# Nanobody replacements against an Enterococcus DUF961 protein

The nanobody covers a patch of β-strands and adjoining loops on its target, a DUF961 domain-containing protein from Enterococcus. This surface mixes hydrophobic side chains with polar and positively charged ones. All structures and outcomes here are computed predictions, and none has been checked by experiment.

Target sequence: MDYLKLKPKETFGTLSFVGKPIKGAEYMQGSGQDRKHVGNYVRMLSSRQAETLEFIVDPRINLSEFKFGDVVTIEDVKAEPMVEATRNGAIKGWRLFVQSIKKGNA

Starting nanobody (VHH): EVQLVESGGGLVQPGGSLTLSCAASGSIFDSDLMAWYRQAPGKKRELVAGIFSDGYIDYMDSVKGRFTISRDNAKNSVYLQMNSLRAEDTAVYYCAAFGDYKSGRSYWGQGTLVTVSS

Predicted structure:
């Protein structure tokens, strides 16, 4: 699986924790008996991109310590391209995986 | 043409209530996140409350239980009901709309002043 490694500050600027999806917060990979819980979705607001983003964070990270509006720092961001199955090479967006998320200073 | 317009600000005594309104034009109301921010004199703008297009709602801790965000699809409006107001709630309140990663656009209103003073 090929990923782009991103520099979070330069890419997103300041990130604010803005919640989780109501449903489907678990990111699963595989099918049938091979399905694995690989991460949890979290919603952030990017100051640089002026948009909401969904990140997939390590399931061992305790998201309950984060409050709405908290400024956060993220590390080890990997971007996986989401390509349209019916169009060869067309990228529809990015799946953003994060191994570390911490409360940051404003 | 395409705008967010806040209203409902004013002067109120501690313990009082105000309702802020944010009228959204056209497709702005369909933004992924509609939010209220506030900025007190000499302070950084802070995120107060948000309502996502999927119905998820959350608040900053200091306003939980006192403020309620809601939306009215018929009027393309978002509201912030503010109860049990305190002096520290004094600020200019801004309505904002944020698209998802595909649209990448944000919209801001001009702000409405809320003053909580005896």
């Amino acid at each position: 699986m090929d990923y782009l490694k991103l520099k979070p500050k330069e890419t997103f600027g300041t990130l604010s924790f803005v919640g989780k999806p109501i449903k489907g917060a678990e990111y699963m990979q595989g099918s049938g008996q091979d399905r694995k819980h690989v991460g949890n979705y979290v919603r952030m607001l990017s100051s640089r991109q002026a948009e909401t983003l969904e990140f997939i964070v390590d399931p061992r990270i305790n998201l309950s310590e984060f409050k709405f509006g908290d400024v956060v720092t993220i590390e080890d961001v990997k971007a996986e391209p989401m390509v349209e199955a019916t169009r060869n090479g067309a990228i529809k967006g990015w799946r953003l995986f994060v191994q570390s998320i911490k409360k940051g200073n404003a | 043409e395409v705008q967010l317009v806040e209203s409902g600000g004013g002067l109120v005594q501690p313990g009082g209530s105000l309702t802020l309104s944010c009228a959204a034009s056209g497709s702005i109301f369909d933004s992924d996140l509609m939010a209220w921010y506030r900025q007190a004199p000499g302070k950084k703008r802070e995120l107060v409350a948000g309502i996502f297009s999927d119905g998820y709602i959350d608040y900053m801790d200091s306003v939980k239980g006192r403020f309620t965000i809601s939306r009215d699809n018929a009027k393309n409006s978002v509201y912030l009901q503010m109860n049990s107001l305190r002096a520290e709630d004094t600020a200019v309140y801004y309505c904002a709309a944020f698209g998802d990663y595909k649209s990448g656009r944000s919209y801001w209103g001009q702000g409405t002043l809320v003053t909580v003073s005896s």

Numbering runs sequentially along each chain and follows no antibody scheme. At the start, the binder's CDR1 and CDR3 meet at target Thr52, CDR2 lies over target Val18, Ile22 and Arg43, and the framework reaches target Lys67 and Phe68. Each mutant is made from the parent sequence, meaning the best binder design up to that point.

## L33F

Once L33F is in the sequence, affinity is predicted to be higher. In CDR1, Leu33 rests against target Thr52 alone, whereas Phe33 also reaches Val18, Leu45 and Phe68. The larger ring probably fills this hydrophobic patch more completely. CDR3 adjusts too, trading two main-chain hydrogen bonds with target Thr52 for one with Ala50. L33F is carried forward.

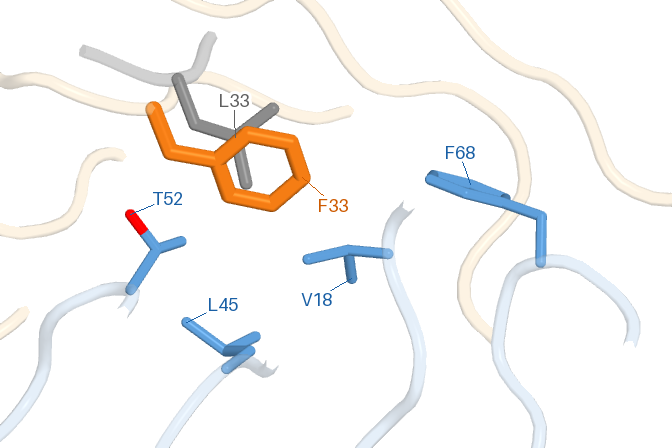
L33F with the old side chain in gray, the new one in orange, and target Val18, Leu45, Thr52 and Phe68 in blue. Only one of the repeated predictions is pictured each time, with dashes for its possible hydrogen bonds; a bond that most other predictions lack is treated as absent in the text.

## D32N+G50R+D58N

The D32N+G50R+D58N mutant probably binds the target far worse, according to the prediction. In the parent sequence, Asp32 of CDR1 hydrogen-bonds to target Thr52, while in CDR2 Gly50 grazes target Phe68 and Asp58 lies against it. The mutant cannot be placed reliably on the target. Arginine may be too bulky for the glycine's site, but the three effects cannot be separated, and the set is dropped.

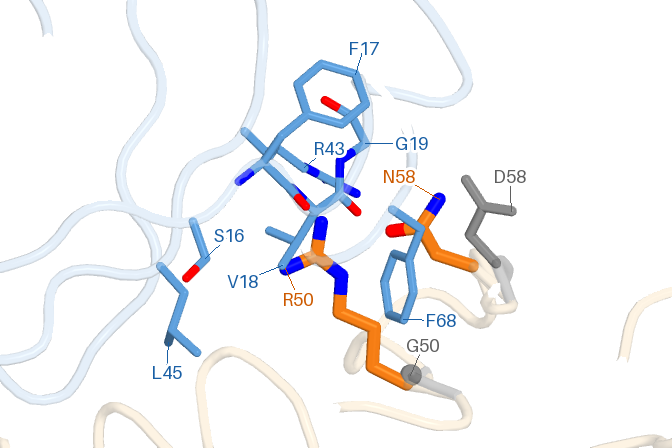
G50R and D58N laid onto the parent's pose, near target Val18, Arg43, Leu45 and Phe68.

## D30N+F33L

Versus the parent sequence, D30N+F33L is predicted to bind worse. CDR1 position 30 has no lasting contact with the target as either residue. Leu33 keeps target Leu45 and Thr52 but gives up Val18 and Phe68, and binder Gly99 switches its main-chain partner from target Ala50 back to Thr52. Loss of the ring is the likelier cause, and the parent sequence stays.

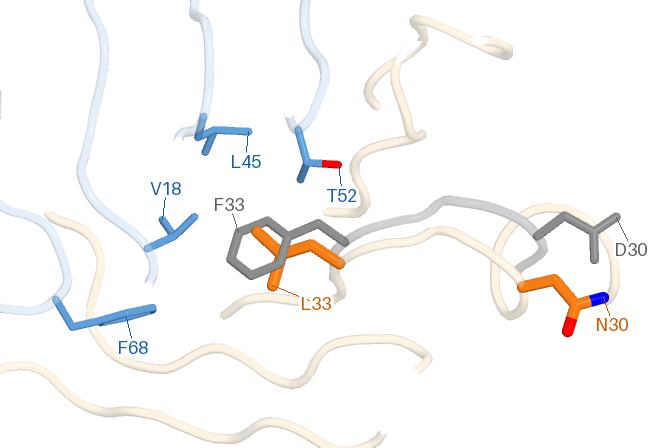
F33L and D30N, with target Val18, Leu45, Thr52 and Phe68.

## D32N+K102G

Honestly, the D32N+K102G mutant looks like an improvement in predicted binding. Asn32 keeps the aspartate's hydrogen bond to target Thr52. In CDR3, Lys102 has no stable partner, but Gly102 and its neighbor Ser103 both hydrogen-bond through their backbones to target Glu51. Binder Gly99 pairs with target Thr52 in place of Ala50, binder Asp54 gains a bond to the backbone of target Ile22, and binder Phe33 loses target Leu45. Glycine may let the loop settle closer, though neither replacement is tested alone. Both are kept.

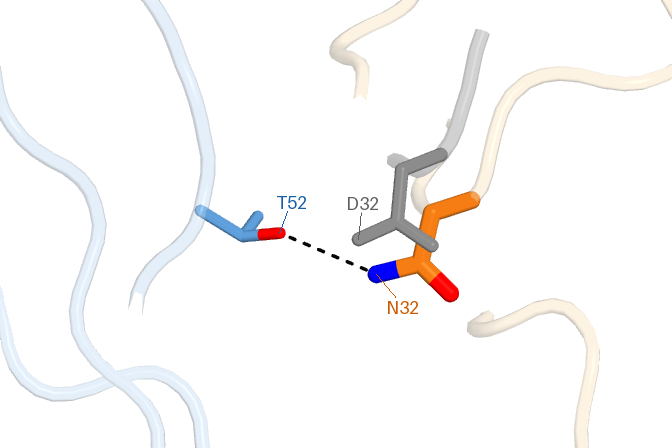
D32N beside target Thr52.

## G99Y+Y101D+R105N

The G99Y+Y101D+R105N mutant, set against the parent sequence, is predicted to be a far weaker binder. Before the change, CDR3 residues Gly99 and Tyr101 pair with the backbone of target Thr52, Tyr101 lies against target Gln49 and Leu53, and binder Arg105 just brushes target Ala50. No dependable pose emerges afterward. Exchanging a ring for a charge beside a leucine could be costly, although any of the three may contribute. None is retained.

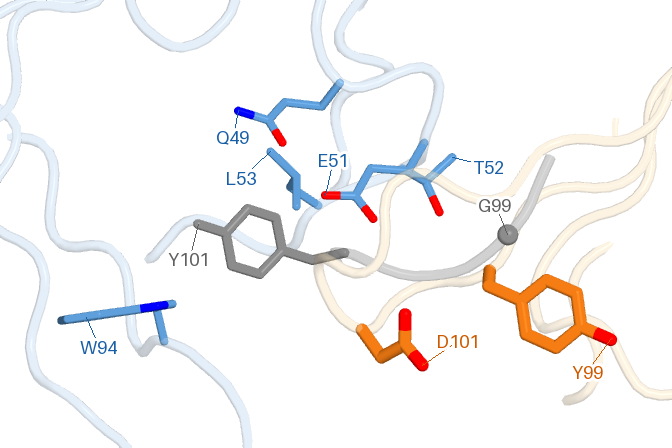
Y101D and G99Y, with target Gln49, Glu51, Thr52, Leu53 and Trp94.

## S106G

Once S106G is in the sequence, affinity is expected to be about unchanged. Ser106 in CDR3 sits against target Ala50, while glycine only skims Gln49 and Ala50. Binder Tyr101 picks up target Phe12, and binder Phe33 exchanges target Val18 for Leu45. These gains and losses may cancel, and the parent sequence keeps its serine.

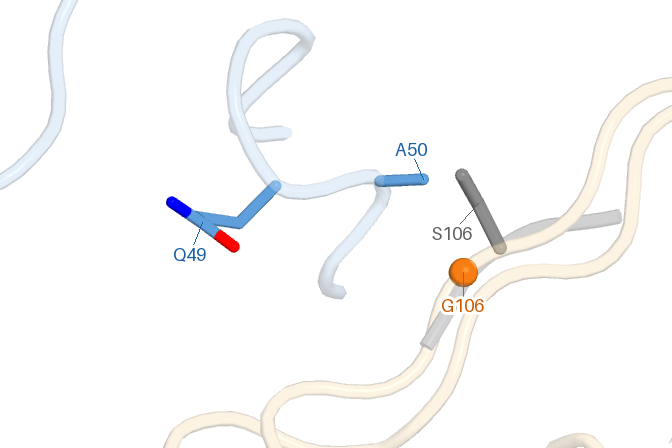
S106G beside target Gln49 and Ala50.

## G99Y

The G99Y mutant probably binds the target worse, as modelled. Tyr99 makes the same backbone hydrogen bonds to target Thr52 as glycine, and its ring adds no contact. The contacts therefore do not explain the decline. The replacement is discarded.

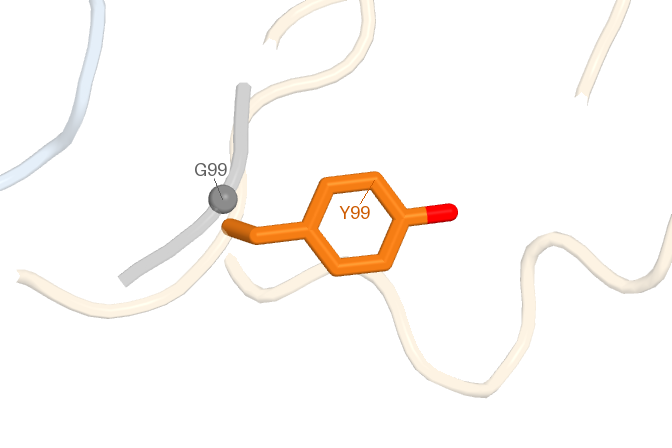
G99Y, with no target residue close enough to be drawn.

## G99N+Y101W+S106G

Versus the parent sequence, G99N+Y101W+S106G is predicted to bind better. Where Tyr101 touches target Gln49 and Leu53, Trp101 spreads over Phe12, Glu51, Leu53, Trp94 and Leu96, a largely hydrophobic site suited to a broad indole ring. Asn99 pairs with the backbones of both target Ala50 and Thr52, and Gly106 with those of target Gln49 and Ala50. Binder Phe98 and Asp100 gain contacts with target Thr52, while some packing on target Val18, Gly19 and Lys67 is lost.

S106G alone makes little difference, so the gain presumably needs at least one of the other replacements. All three are carried forward.

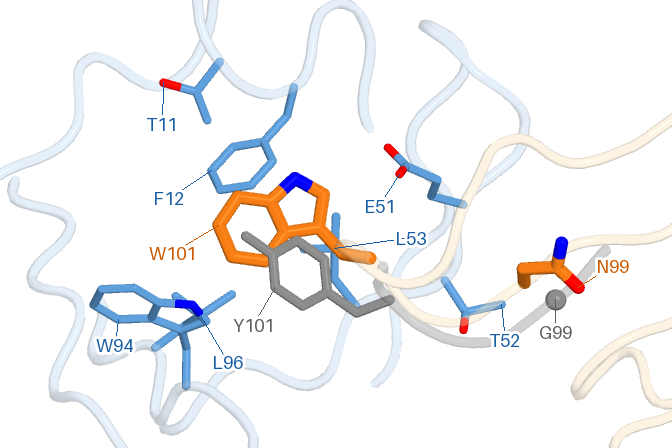
Y101W and G99N, with target Phe12, Glu51, Thr52, Leu53, Trp94 and Leu96.

## G106E

Frankly, the G106E mutant looks like a large step backward in predicted binding. Gly106 bonds main chain to main chain with target Gln49 and Ala50, and with glutamate there the complex has no trustworthy arrangement. Such a close approach probably leaves little room for a long, charged side chain. Glycine stays.

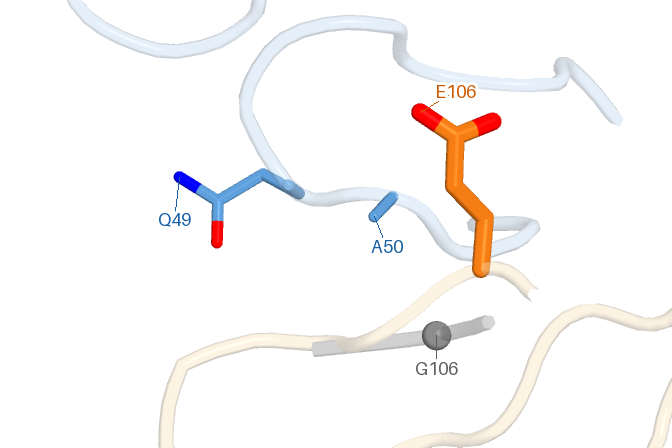
G106E beside target Gln49 and Ala50.

## F52Y

The F52Y mutant, set against the parent sequence, is computed to be a much weaker binder. Phe52 in CDR2 lies on target Val18 and Arg43. Tyrosine instead touches target Ile22 and hydrogen-bonds to the backbone of Lys20, and the pose shifts. Framework Tyr37 now meets target Leu45 and Thr52, while binder Asn32 and Phe33 both lose Thr52. The added hydroxyl seems not to fit where the plain ring sits, and F52Y is dropped.

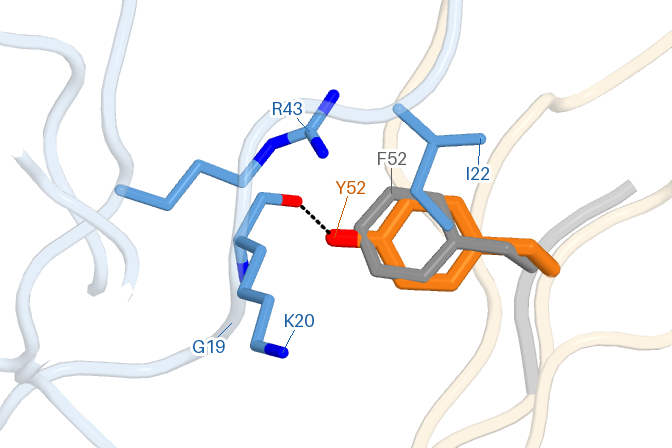
F52Y, with the old binder laid onto the new pose, near target Gly19, Lys20, Ile22 and Arg43.

## F52Q+F98E+W101K

Once F52Q+F98E+W101K is in the sequence, affinity is predicted to be far lower. Three binder rings become polar or charged: Phe52 over target Val18, Trp101 in the site around target Leu53, and Phe98 of CDR3 over target Leu45, Ala50, Glu51 and Thr52. No reliable pose remains, plausibly because so much nonpolar packing disappears at once. The parent sequence is unchanged.

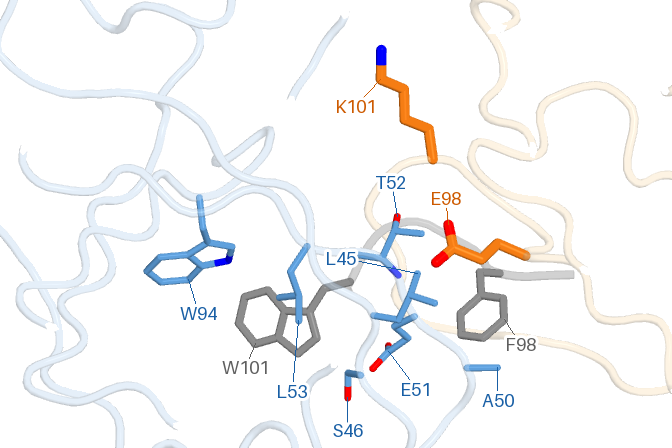
W101K and F98E laid onto the parent's pose, near target Leu45, Ala50, Glu51, Thr52, Leu53 and Trp94.

## D100P

The D100P mutant probably binds the target better, going by the prediction. Asp100 in CDR3 hydrogen-bonds to target Thr52, whereas proline hardly reaches it, and the only added contact is binder Asn32 settling against that threonine. This does little to explain the gain. Proline may stiffen the loop between binder Asn99 and Trp101, which both pair with the target backbone. D100P joins the parent sequence.

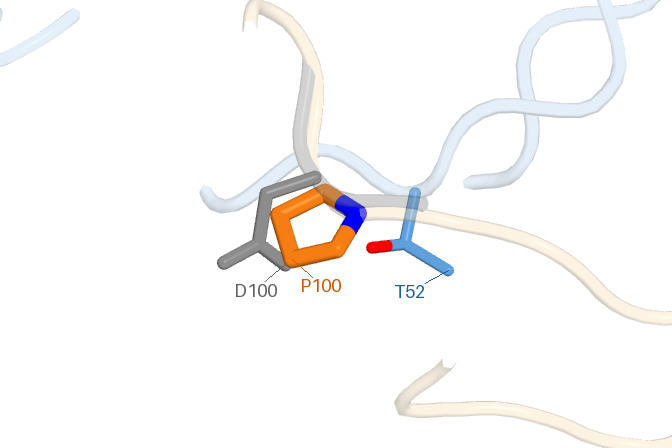
D100P beside target Thr52.

## F33L+D58L+F98L

Versus the parent sequence, F33L+D58L+F98L is expected to bind far worse. Binder Phe33 and Phe98 both cover target Leu45 and Thr52, and binder Asp58 adjoins target Phe68. With three leucines, the nanobody finds no convincing position. Hydrophobicity alone may not substitute for the rings' size and shape, though D58L could share the blame. The set is not kept.

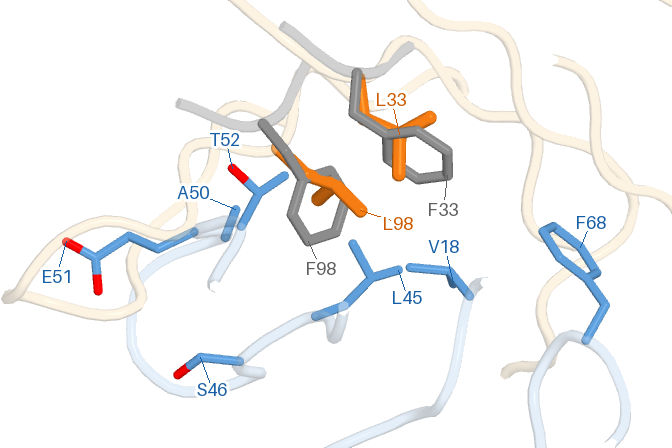
F98L and F33L laid onto the parent's pose, near target Val18, Leu45, Ala50, Thr52 and Phe68.

## F52D

Honestly, the F52D mutant looks like a major setback for predicted affinity. Aspartate forms a salt bridge with target Arg43 but forfeits the ring's packing on Val18, Arg43 and Thr52. Binder Asn32 also lets go of target Thr52, and binder Asp54 loses its bond to target Ile22. A new charge pair apparently cannot repay these losses, so Phe52 remains.

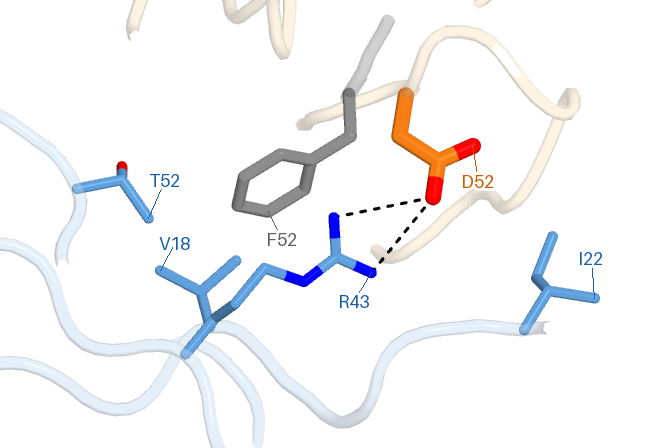
F52D with target Val18, Ile22, Arg43 and Thr52.

## G106W

The G106W mutant, set against the parent sequence, is modelled as a far weaker binder. Glycine's backbone pairing with target Gln49 and Ala50 gives way to an uncertain pose. Since tryptophan and glutamate fare alike, bulk or lost backbone freedom is a likelier cause than charge. Gly106 is retained.

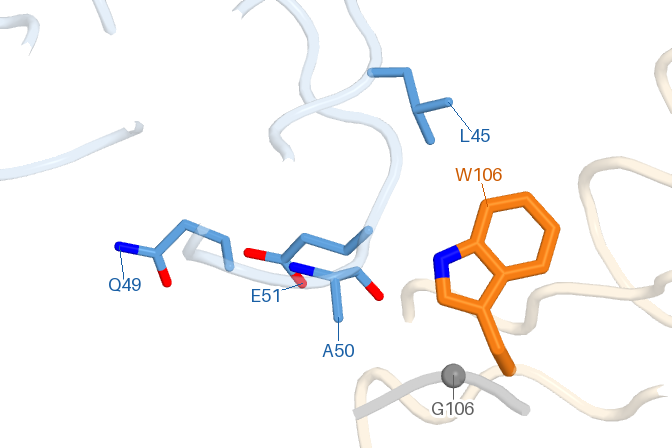
G106W with target Leu45, Gln49, Ala50 and Glu51.

## A97F

Once A97F is in the sequence, predicted affinity is about the same. At the base of CDR3, alanine and phenylalanine each make only glancing contact with target Ala50, so the ring appears to add nothing to the interface. The parent sequence keeps Ala97.

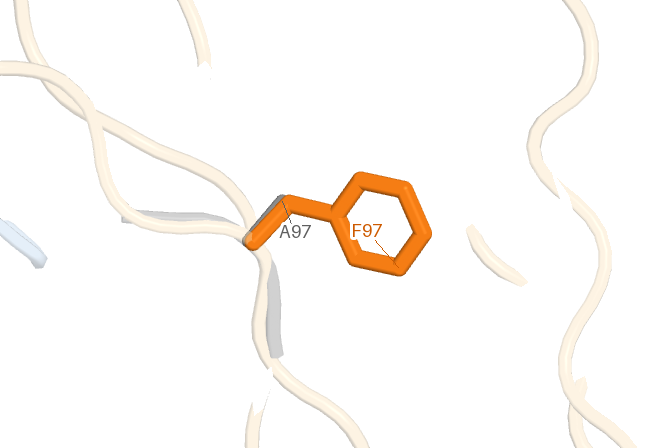
A97F, with no target residue near enough to be drawn.

## D32N+L33F+G99N+D100P+Y101W+K102G+S106G

The best design overall is the one reached with D100P, and it carries these seven replacements. It is predicted to bind far better than the starting nanobody, with moderate confidence in the modelled interface.

Final sequence: EVQLVESGGGLVQPGGSLTLSCAASGSIFDSNFMAWYRQAPGKKRELVAGIFSDGYIDYMDSVKGRFTISRDNAKNSVYLQMNSLRAEDTAVYYCAAFNPWGSGRGYWGQGTLVTVSS

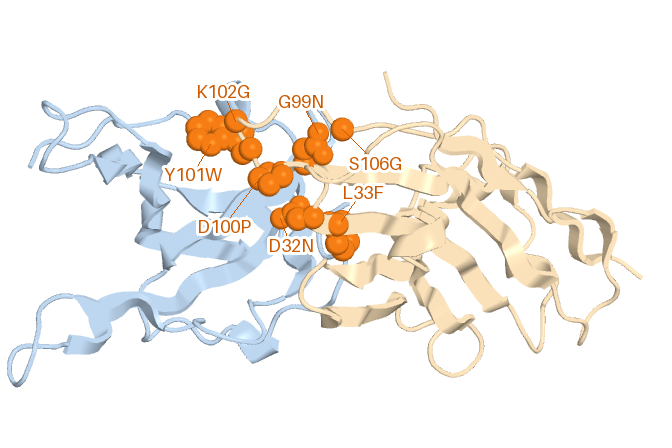
The whole final complex, with the target pale blue, the binder pale orange, and side chains that differ from the start as orange spheres.

## What this target wants from a binder

The predictions favor aromatic side chains on the target's hydrophobic patches: binder Phe33 and Phe98 over target Leu45 and Thr52, binder Phe52 over target Val18, and binder Trp101 among target Phe12, Leu53, Trp94 and Leu96. They also favor a CDR3 that pairs with the target backbone from Gln49 to Thr52, using binder Asn99, Trp101 and Gly106, with proline at position 100.

Around this core, binder Asn32 hydrogen-bonds to target Thr52, and binder Leu47 and Asp58 rest on target Phe68. The binder's acidic Asp54 and Asp61 form salt bridges with target Arg43 and Lys67, respectively.

The predictions argue against large side chains at binder position 106, tyrosine at 99, and tyrosine or aspartate at 52. Every mutant that trades one of the four interface rings for a smaller or charged side chain also fares worse, although most of those carry several replacements at once.